Scientist: The target is a DUF4352 domain-containing protein from Lactobacillus: MKRKVWLAAAIVLCVLAGLRYWQVNANPVCRGVDKEIFVKKGQEVHAPGIDFKILSAKMVKGKENVYLTVKVDLKDRGYYADGKHGIIAAVSNMYFNMPYSISNHSDLYVVDGNGHKVAIGYLTSKTPQPLTLKFDNVRSWYDTENTPARFSFLVGDGNGYKKYSILLE

The starting minibinder is: QELFDRLAAFHIPVYSAVAEKDGDGYLIIAVGRDQDDNRRAVFYILARLSGNRVQMRILRKERLD

The predicted pose of the binder on its target:
């Protein structure tokens, strides 16, 4: 019992120390998003280490979930972020993004010449394009926020992220 | 935990955070700067993890200034 009280006190002290640290560093180096850039469907984007084009982004509202399907072309030019290289690094930072919630992809595949899904167990610069990504998020969260949701790709550039977003309807 | 890096999607540079397991996921208490209004705040964030799936929601934001 006393150990749980001391553990709770330690947690509170850690939070207070974090607040003090932040206060002392009134001019911190920004580690978040340097810039949010809105892009259009079909627009070719030349980002650090990777070029991309969002071919489609379609949102469908279900009873318990909201679903998003995105088709994207990626051209890896030596992209590196978060300890990962190439297309794997890129898709790991793509989100169904709302002001107060995010979800990463639940499915990722390409469609072959016969119209069949091919799951991507190995992502390389030679992976057939376009990629299809599927996302979902909680319907009640979407209904609560009801602001323009977006598909967002956070492109790492060593010190932070450039966030490229397309607004969803 | 790697979850903290994903907070960039909310435009929150994180200066301090703790995470406590809460059922199927985590409750994250983070101190950061809300880049949208440039105010310091404490963020209470629910994270749900399932395999490689991550879903996060800001439950509450309390301003510090």
């Amino acid at each position: 019992m006393k150990r749980k009280v001391w553990l709770a006190a330690a947690i509170v002290l850690c939070v207070l120390a974090g607040l003090r640290y932040w206060q002392v560093n009134a001019n911190p180096v920004c580690r978040g998003v340097d810039k949010e850039i809105f892009v259009k469907k079909g627009q070719e984007v030349h980002a650090p280490g990777i070029d991309f084009k969002i071919l489609s982004a379609k949102m469908v509202k279900g009873k318990e979930n909201v679903y998003l399907t995105v088709k994207v072309d990626l051209k890896d030019r030596g992209y590196y972020a978060d300890g990962k290289h190439g297309i794997i690094a890129a898709v790991s930072n793509m989100y169904f993004n709302m002001p107060y919630s995010i979800s990463n992809h639940s499915d990722l595949y390409v469609v072959d010449g016969n119209g069949h899904k091919v799951a991507i167990g190995y992502l390389t610069s030679k992976t057939p394009q376009p990629l299809t990504l599927k996302f979902d998020n909680v319907r009640s969260w979407y209904d609560t926020e009801n602001t323009p949701a977006r598909f967002s790709f956070l492109v790492g550039d060593g010190n932070g992220y450039k966030k490229y977003s397309i607004l969803l309807e | 935990q790697e979850l903290f890096d994903r907070l960039a999607a909310f435009h929150i540079p994180v200066y301090s955070a703790v995470a406590e397991k809460d059922g199927d996921g985590y409750l994250i208490i983070a101190v950061g700067r809300d880049q949208d209004d440039n105010r310091r705040a404490v963020f209470y964030i629910l994270a749900r993890l399932s395999g490689n799936r991550v879903q996060m929601r800001i439950l509450r934001k309390e301003r510090l200034d």

How does it sit?

Colleague: Its first helix lies against target Tyr95, Ile102 and Tyr161, and its fourth strand pairs with the target backbone from Tyr100 to Asn104. Its other strands reach the target helix carrying Trp22. All structures and outcomes here are computed, from predicted complexes assessed at the interface, rather than measured.

Scientist: What does R53H do?

Colleague: Binder Arg53 hydrogen-bonds to target Ser103, touches Ser106 and forms a salt bridge with Asp136. The substitution is predicted to strengthen binding greatly, giving a new running best. Histidine rests against target Asn104 and Ser106 and bonds to the Asn104 backbone, so a compact polar ring may fit better. Distant salt bridges also appear, including binder Glu2 to target Lys84.

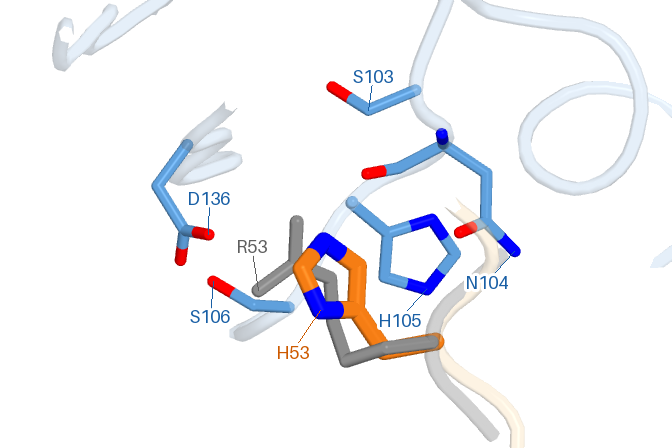
R53H near target Ser103, Asn104, Ser106 and Asp136, with the old side chain gray, the new orange and target residues blue. Only one of the repeated predictions is pictured each time, with dashes for its possible hydrogen bonds; the description keeps to bonds found in a majority of the models.

Scientist: And R6H?

Colleague: Binder Arg6 hydrogen-bonds to target Tyr95 and the Ser92 backbone. Predicted affinity is lower with histidine. It holds Tyr95 but seems too short to reach Ser92.

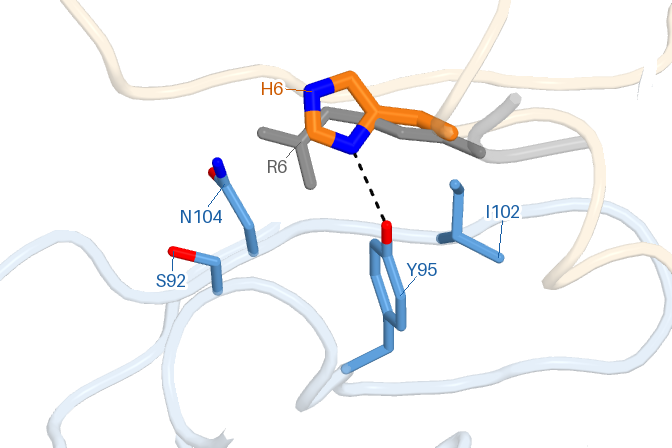
R6H beside target Ser92 and Tyr95.

Scientist: What about D5R/N52T?

Colleague: Binder Asp5 grazes target Cys30, and binder Asn52 bonds through its backbone to target Asn104. The pair is expected to help and is carried forward. Thr52 keeps that bond, while Arg5 forms a salt bridge with target Asp82 and a hydrogen bond to Asn93. The charge reversal is the likelier cause, though it isn't isolated.

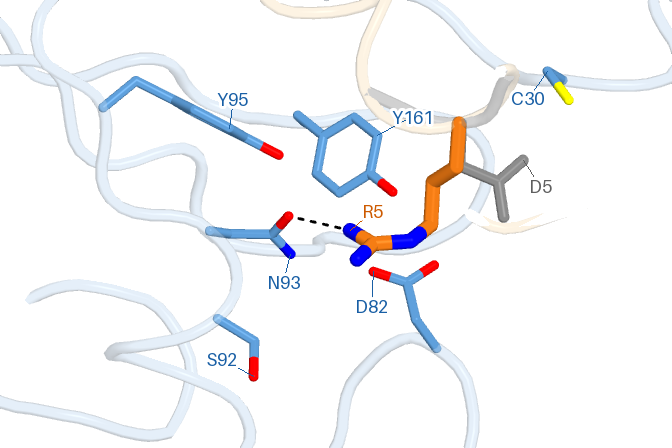
D5R with target Cys30, Asp82 and Asn93.

Scientist: How does A9V/Y15V fare?

Colleague: Binder Ala9 nestles among target Tyr95, Ile102 and Leu154; binder Tyr15 lies against target Tyr21, Asn27 and Pro28. Predicted affinity is much lower. Val9 adds target Asn97, and Val15 trades the tyrosine's partners for Trp22. Crowding at 9 or the missing ring at 15 could be responsible.

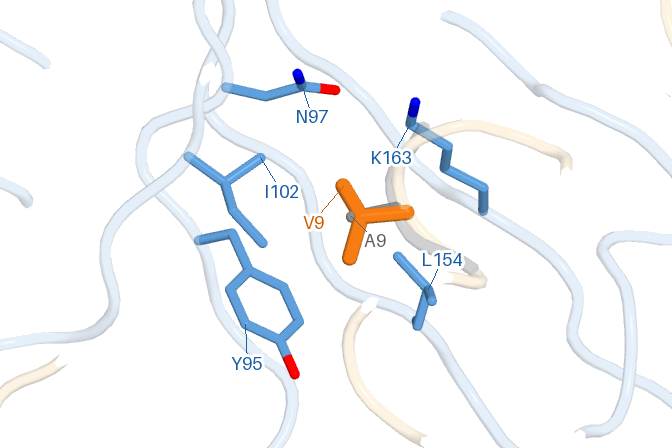
A9V among target Tyr95, Asn97, Ile102 and Leu154.

Scientist: And Q35Y?

Colleague: In a binder loop, Gln35 touches target Gly32 and Val33, hydrogen-bonding to the latter's backbone. Tyrosine is expected to hurt. It finds no lasting contact, probably because its rigid ring cannot reproduce the amide's bond.

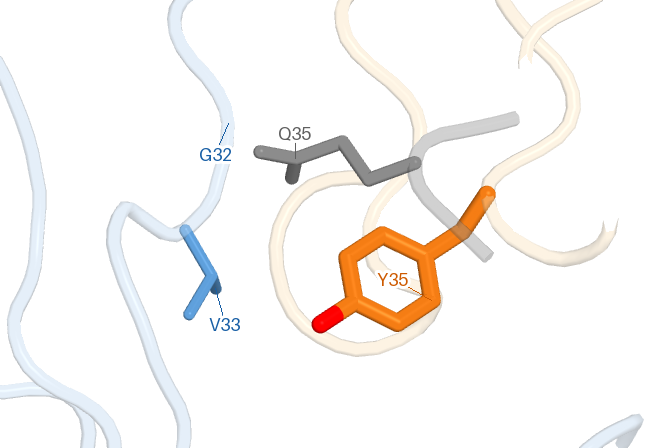
Q35Y near target Gly32 and Val33.

Scientist: What happens with V14Y/R57W?

Colleague: Binder Val14 pairs with the backbone of target Val29 and Cys30, and binder Arg57 leans on target Trp141. This variant is predicted to weaken binding sharply. It cannot be placed reliably, so contacts offer no explanation.

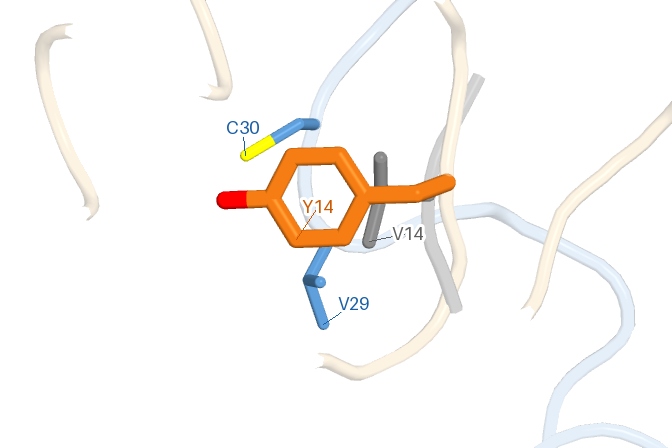
V14Y, laid onto the earlier design's pose, near target Val29 and Cys30.

Scientist: And with R6N/M56R?

Colleague: Binder Arg6 holds target Ser92 and Tyr95, while Met56, on the binder's pairing strand, covers target Ile102. Predicted affinity is far lower, and the binding arrangement is uncertain. Lost reach at 6 or a charge against hydrophobic Ile102 might explain it.

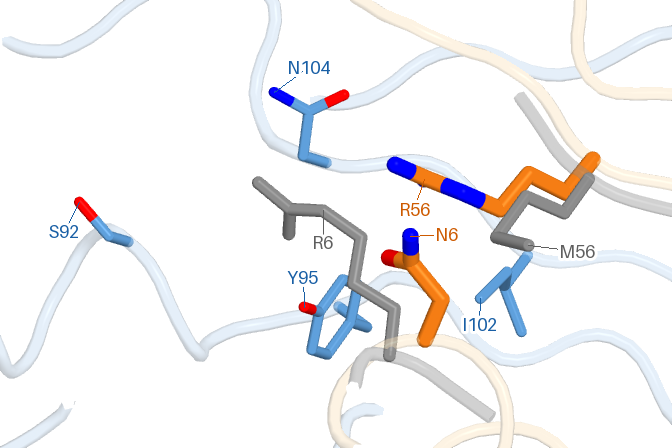
R6N/M56R with target Ser92, Tyr95 and Ile102.

Scientist: What does F10I do?

Colleague: Phe10, on the binder's helix, spreads across target Tyr100, Ser101 and Ile102. Isoleucine is expected to hurt badly. It reaches only Ile102, and binder Arg6 loses its hydrogen bonds, suggesting that the broad ring helps seat the helix.

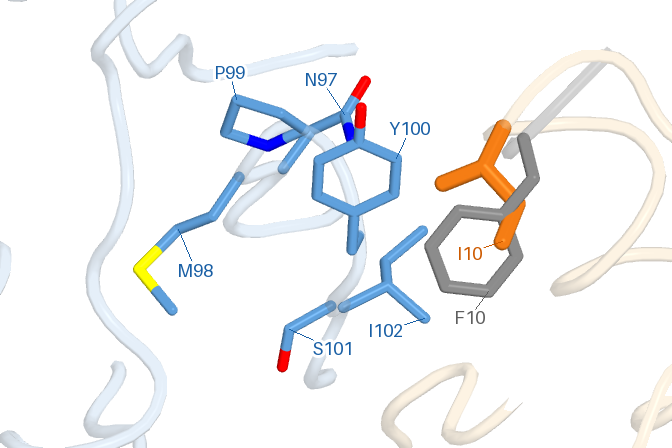
F10I against target Tyr100, Ser101 and Ile102.

Scientist: How about S16E/V31A?

Colleague: Binder Ser16 hydrogen-bonds to the backbone of target Cys14 and Gly18; binder Val31 touches those residues and target Val15. The pair is predicted to weaken binding. Glu16 gains a salt bridge to target Arg20, but Ala31 only brushes target Ala17. Close fit along this target helix may matter more than the added charge pair.

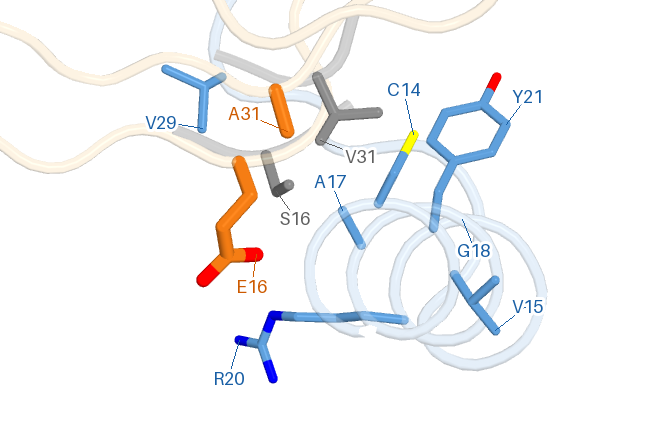
S16E/V31A along target Cys14, Val15, Gly18 and Arg20.

Scientist: And R5L/R57F?

Colleague: Binder Arg5 engages target Asp82 and Asn93, and binder Arg57 touches target Trp141. Predicted affinity is lower. Phe57 adds contact with target Ser101 and Val138, while Leu5 merely touches Asp82. Losing the polar bonds plausibly outweighs the extra packing.

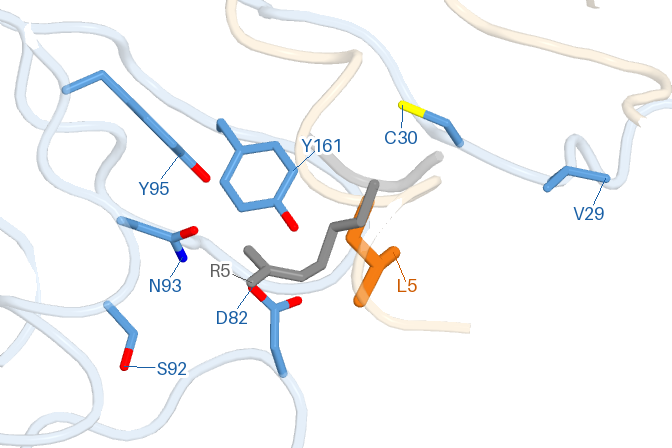
R5L near target Asp82 and Asn93.

Scientist: What about R5T/R6L?

Colleague: These binder arginines bond to target Asp82, Asn93, Ser92 and Tyr95. Replacing both is expected to hurt greatly. Thr5 meets target Tyr95 and Tyr161, and Leu6 meets Tyr95 and Ile102, but packing apparently cannot replace the salt bridge and hydrogen bonds.

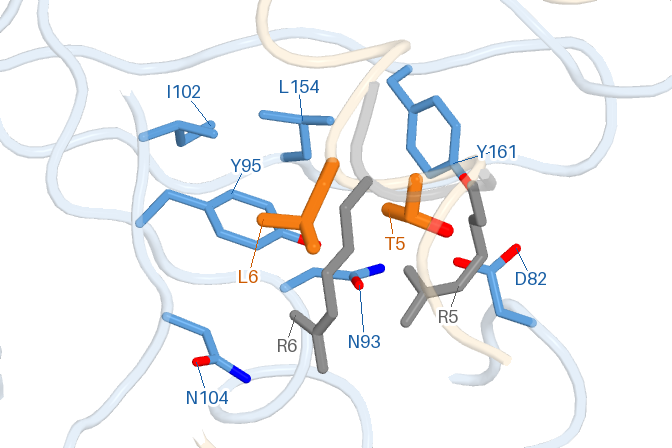
R5T/R6L with target Asp82, Tyr95, Ile102 and Tyr161.

Scientist: How does F10R/A17T compare?

Colleague: Binder Phe10 covers target Tyr100 through Ile102, and binder Ala17 skims target Cys14. Predicted affinity is far below the running best. Arg10 hydrogen-bonds to target Asn97 and the Met98 and Pro99 backbone, while Thr17 has no stable partner. As with F10I, losing the ring is a likely cause.

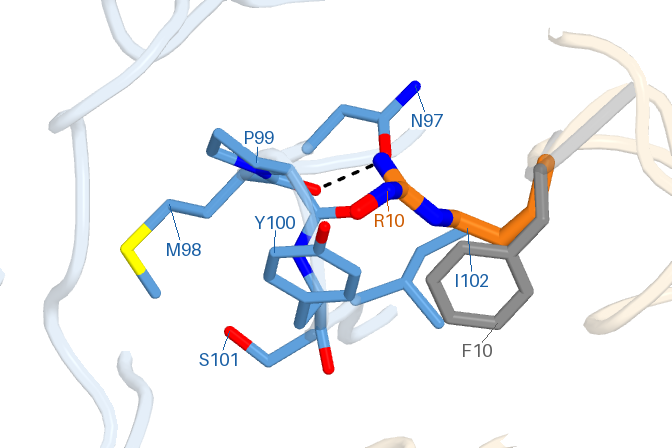
F10R beside target Asn97 through Ile102.

Scientist: And S16R/H53T?

Colleague: Binder Ser16 bonds to the target helix backbone, and binder His53 sits against target Asn104 and Ser106. The variant is predicted to weaken binding severely. No dependable placement emerges, so blaming arginine's bulk or the lost histidine would be guesswork.

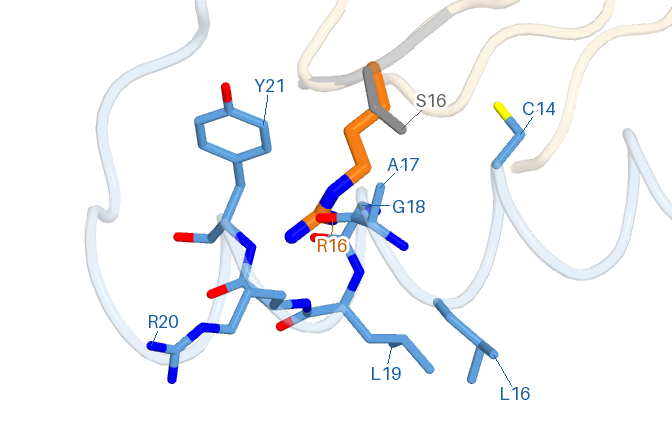
S16R, laid onto the earlier design's pose, near target Cys14, Ala17 and Gly18.

Scientist: What does Q1S/Y44F do?

Colleague: Binder Gln1 has no regular partner, and Tyr44, on the binder's third strand, touches target Ile11. Predicted affinity is higher, making this the running best. Neither new residue contacts the target consistently. Binder His53 gains a bond to the target Asp136 backbone, but the contacts don't clearly explain the improvement.

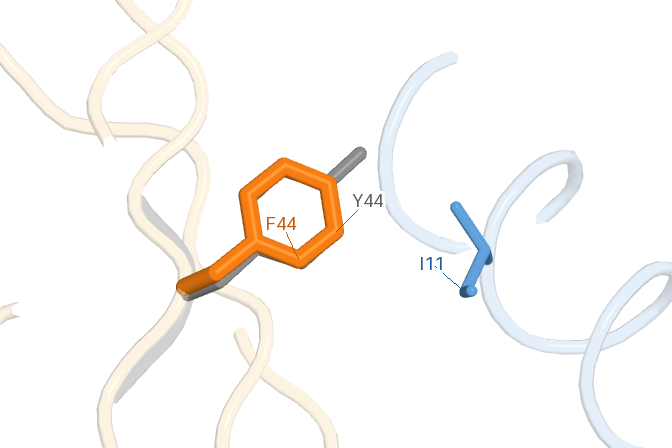
Y44F near target Ile11.

Scientist: And V31M/H53A?

Colleague: Binder Val31 fits against target Cys14, Val15 and Gly18; binder His53 bonds to the backbone of target Asn104 and Asp136. The pair is expected to hurt considerably. Met31 loses contact with the helix, and Ala53 still touches Asn104 and Ser106 but lacks the hydrogen bonds. Either loss could matter.

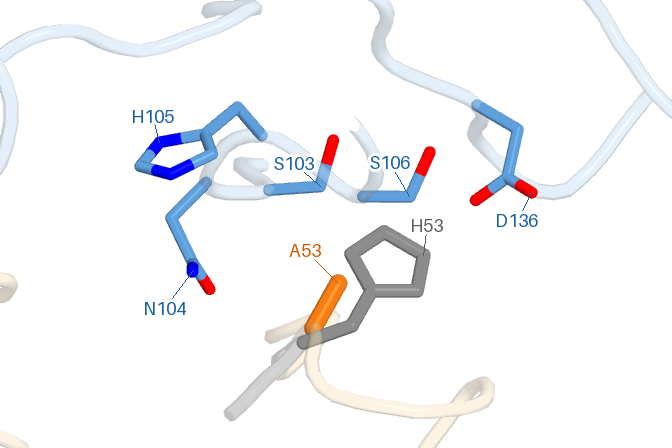
H53A with target Asn104, Ser106 and Asp136.

Scientist: What about R5I?

Colleague: Binder Arg5 bonds to target Asp82 and Asn93, though it now sits near the target's positive Lys84. With isoleucine, predicted affinity is much lower. It only grazes target Asp82 and Tyr161, implying that arginine's polar bonds are worth any nearby repulsion.

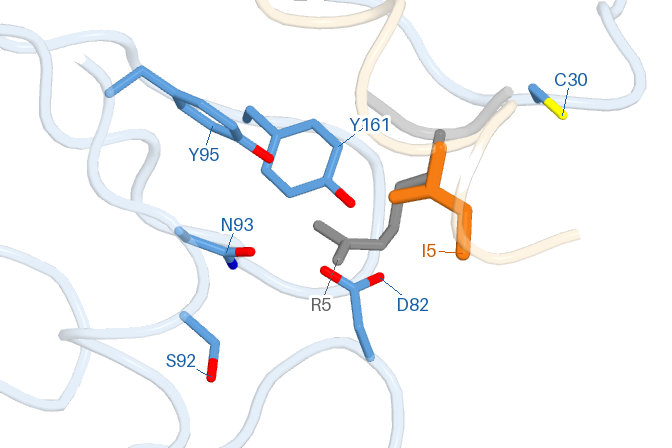
R5I near target Asp82, Asn93 and Tyr161.

Scientist: And E2M?

Colleague: Glu2, at the start of the binder's helix, forms a salt bridge with target Lys84. Methionine is predicted to weaken binding greatly. It finds no lasting partner, so the negative charge probably helps tether this end.

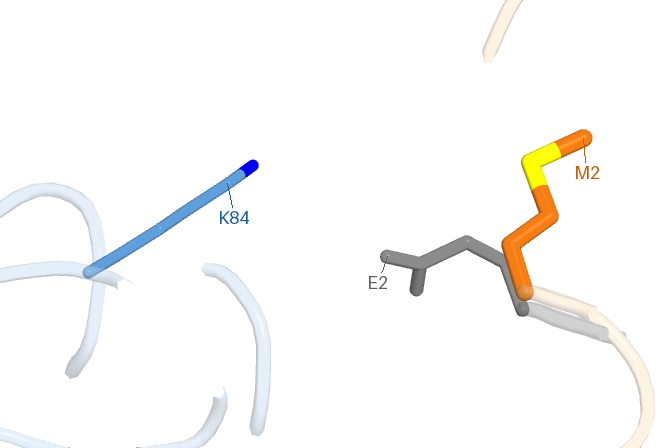
E2M beside target Lys84.

Scientist: How does E2K/A9L fare?

Colleague: Binder Glu2 pairs with target Lys84, and binder Ala9 sits among target Tyr95, Ile102 and Leu154. The variant is expected to hurt a great deal. Lys2 puts a positive charge beside Lys84, while Leu9 extends to target Asn97 and Lys163. Repulsion and crowding are both plausible.

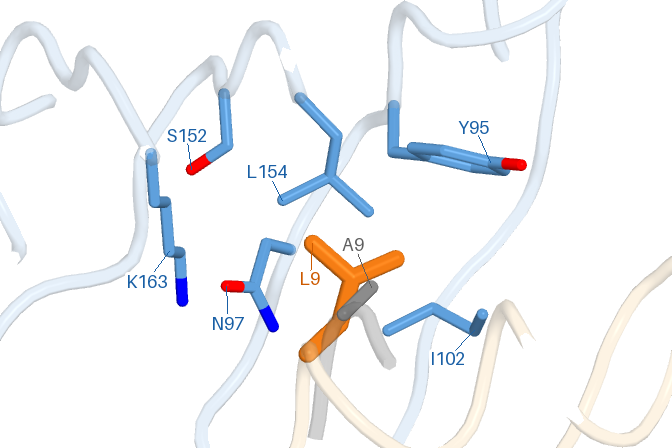
A9L among target Tyr95, Asn97, Ile102, Leu154 and Lys163.

Scientist: And L64I?

Colleague: Leu64, in the binder's tail, just brushes target Leu19. Predicted affinity is essentially unchanged, so leucine stays. Isoleucine settles against Leu19, but this contact seems peripheral.

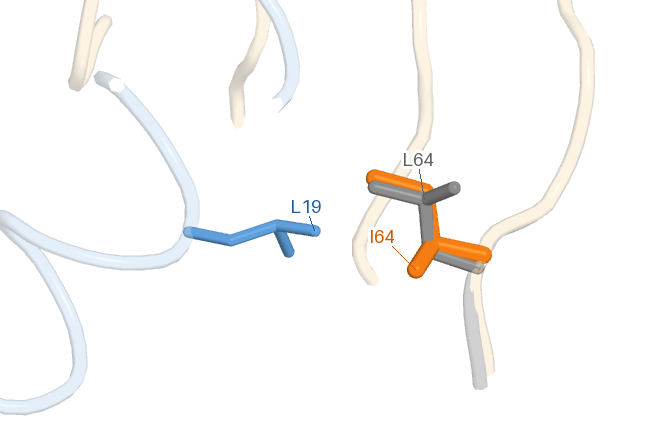
L64I beside target Leu19.

Scientist: Which design comes out best overall?

Colleague: The one carrying Q1S/D5R/Y44F/N52T/R53H, with a confidently modelled interface and predicted affinity far above the starting design's: SELFRRLAAFHIPVYSAVAEKDGDGYLIIAVGRDQDDNRRAVFFILARLSGTHVQMRILRKERLD

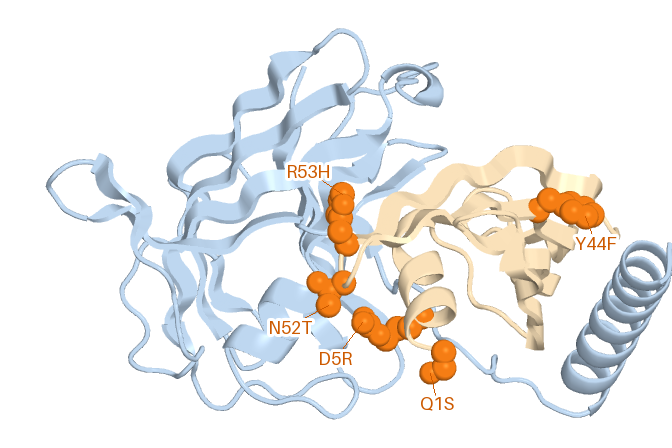
The final complex, with the target pale blue, the binder pale orange and side chains that differ from the start as orange spheres.

Scientist: What does this target want from a binder?

Colleague: The predictions favor a helix with complementary charges and long polar side chains: binder Glu2 for target Lys84, Arg5 for target Asp82 and Asn93, and Arg6 for target Ser92 and Tyr95. They also favor aromatic Phe10 over target Tyr100 to Ile102, Gln35 for the target Val33 backbone, and His53 beside target Asn104, on a strand that pairs with the target's backbone.

Less certainly, since these changed only in pairs, they favor keeping the binder's small Ala9 and Ser16, aromatic Tyr15, and hydrophobic Val14, Val31 and Met56. They argue against trading the helix's charged residues for hydrophobic ones, removing the ring at 10, or adding bulk where small residues already fit.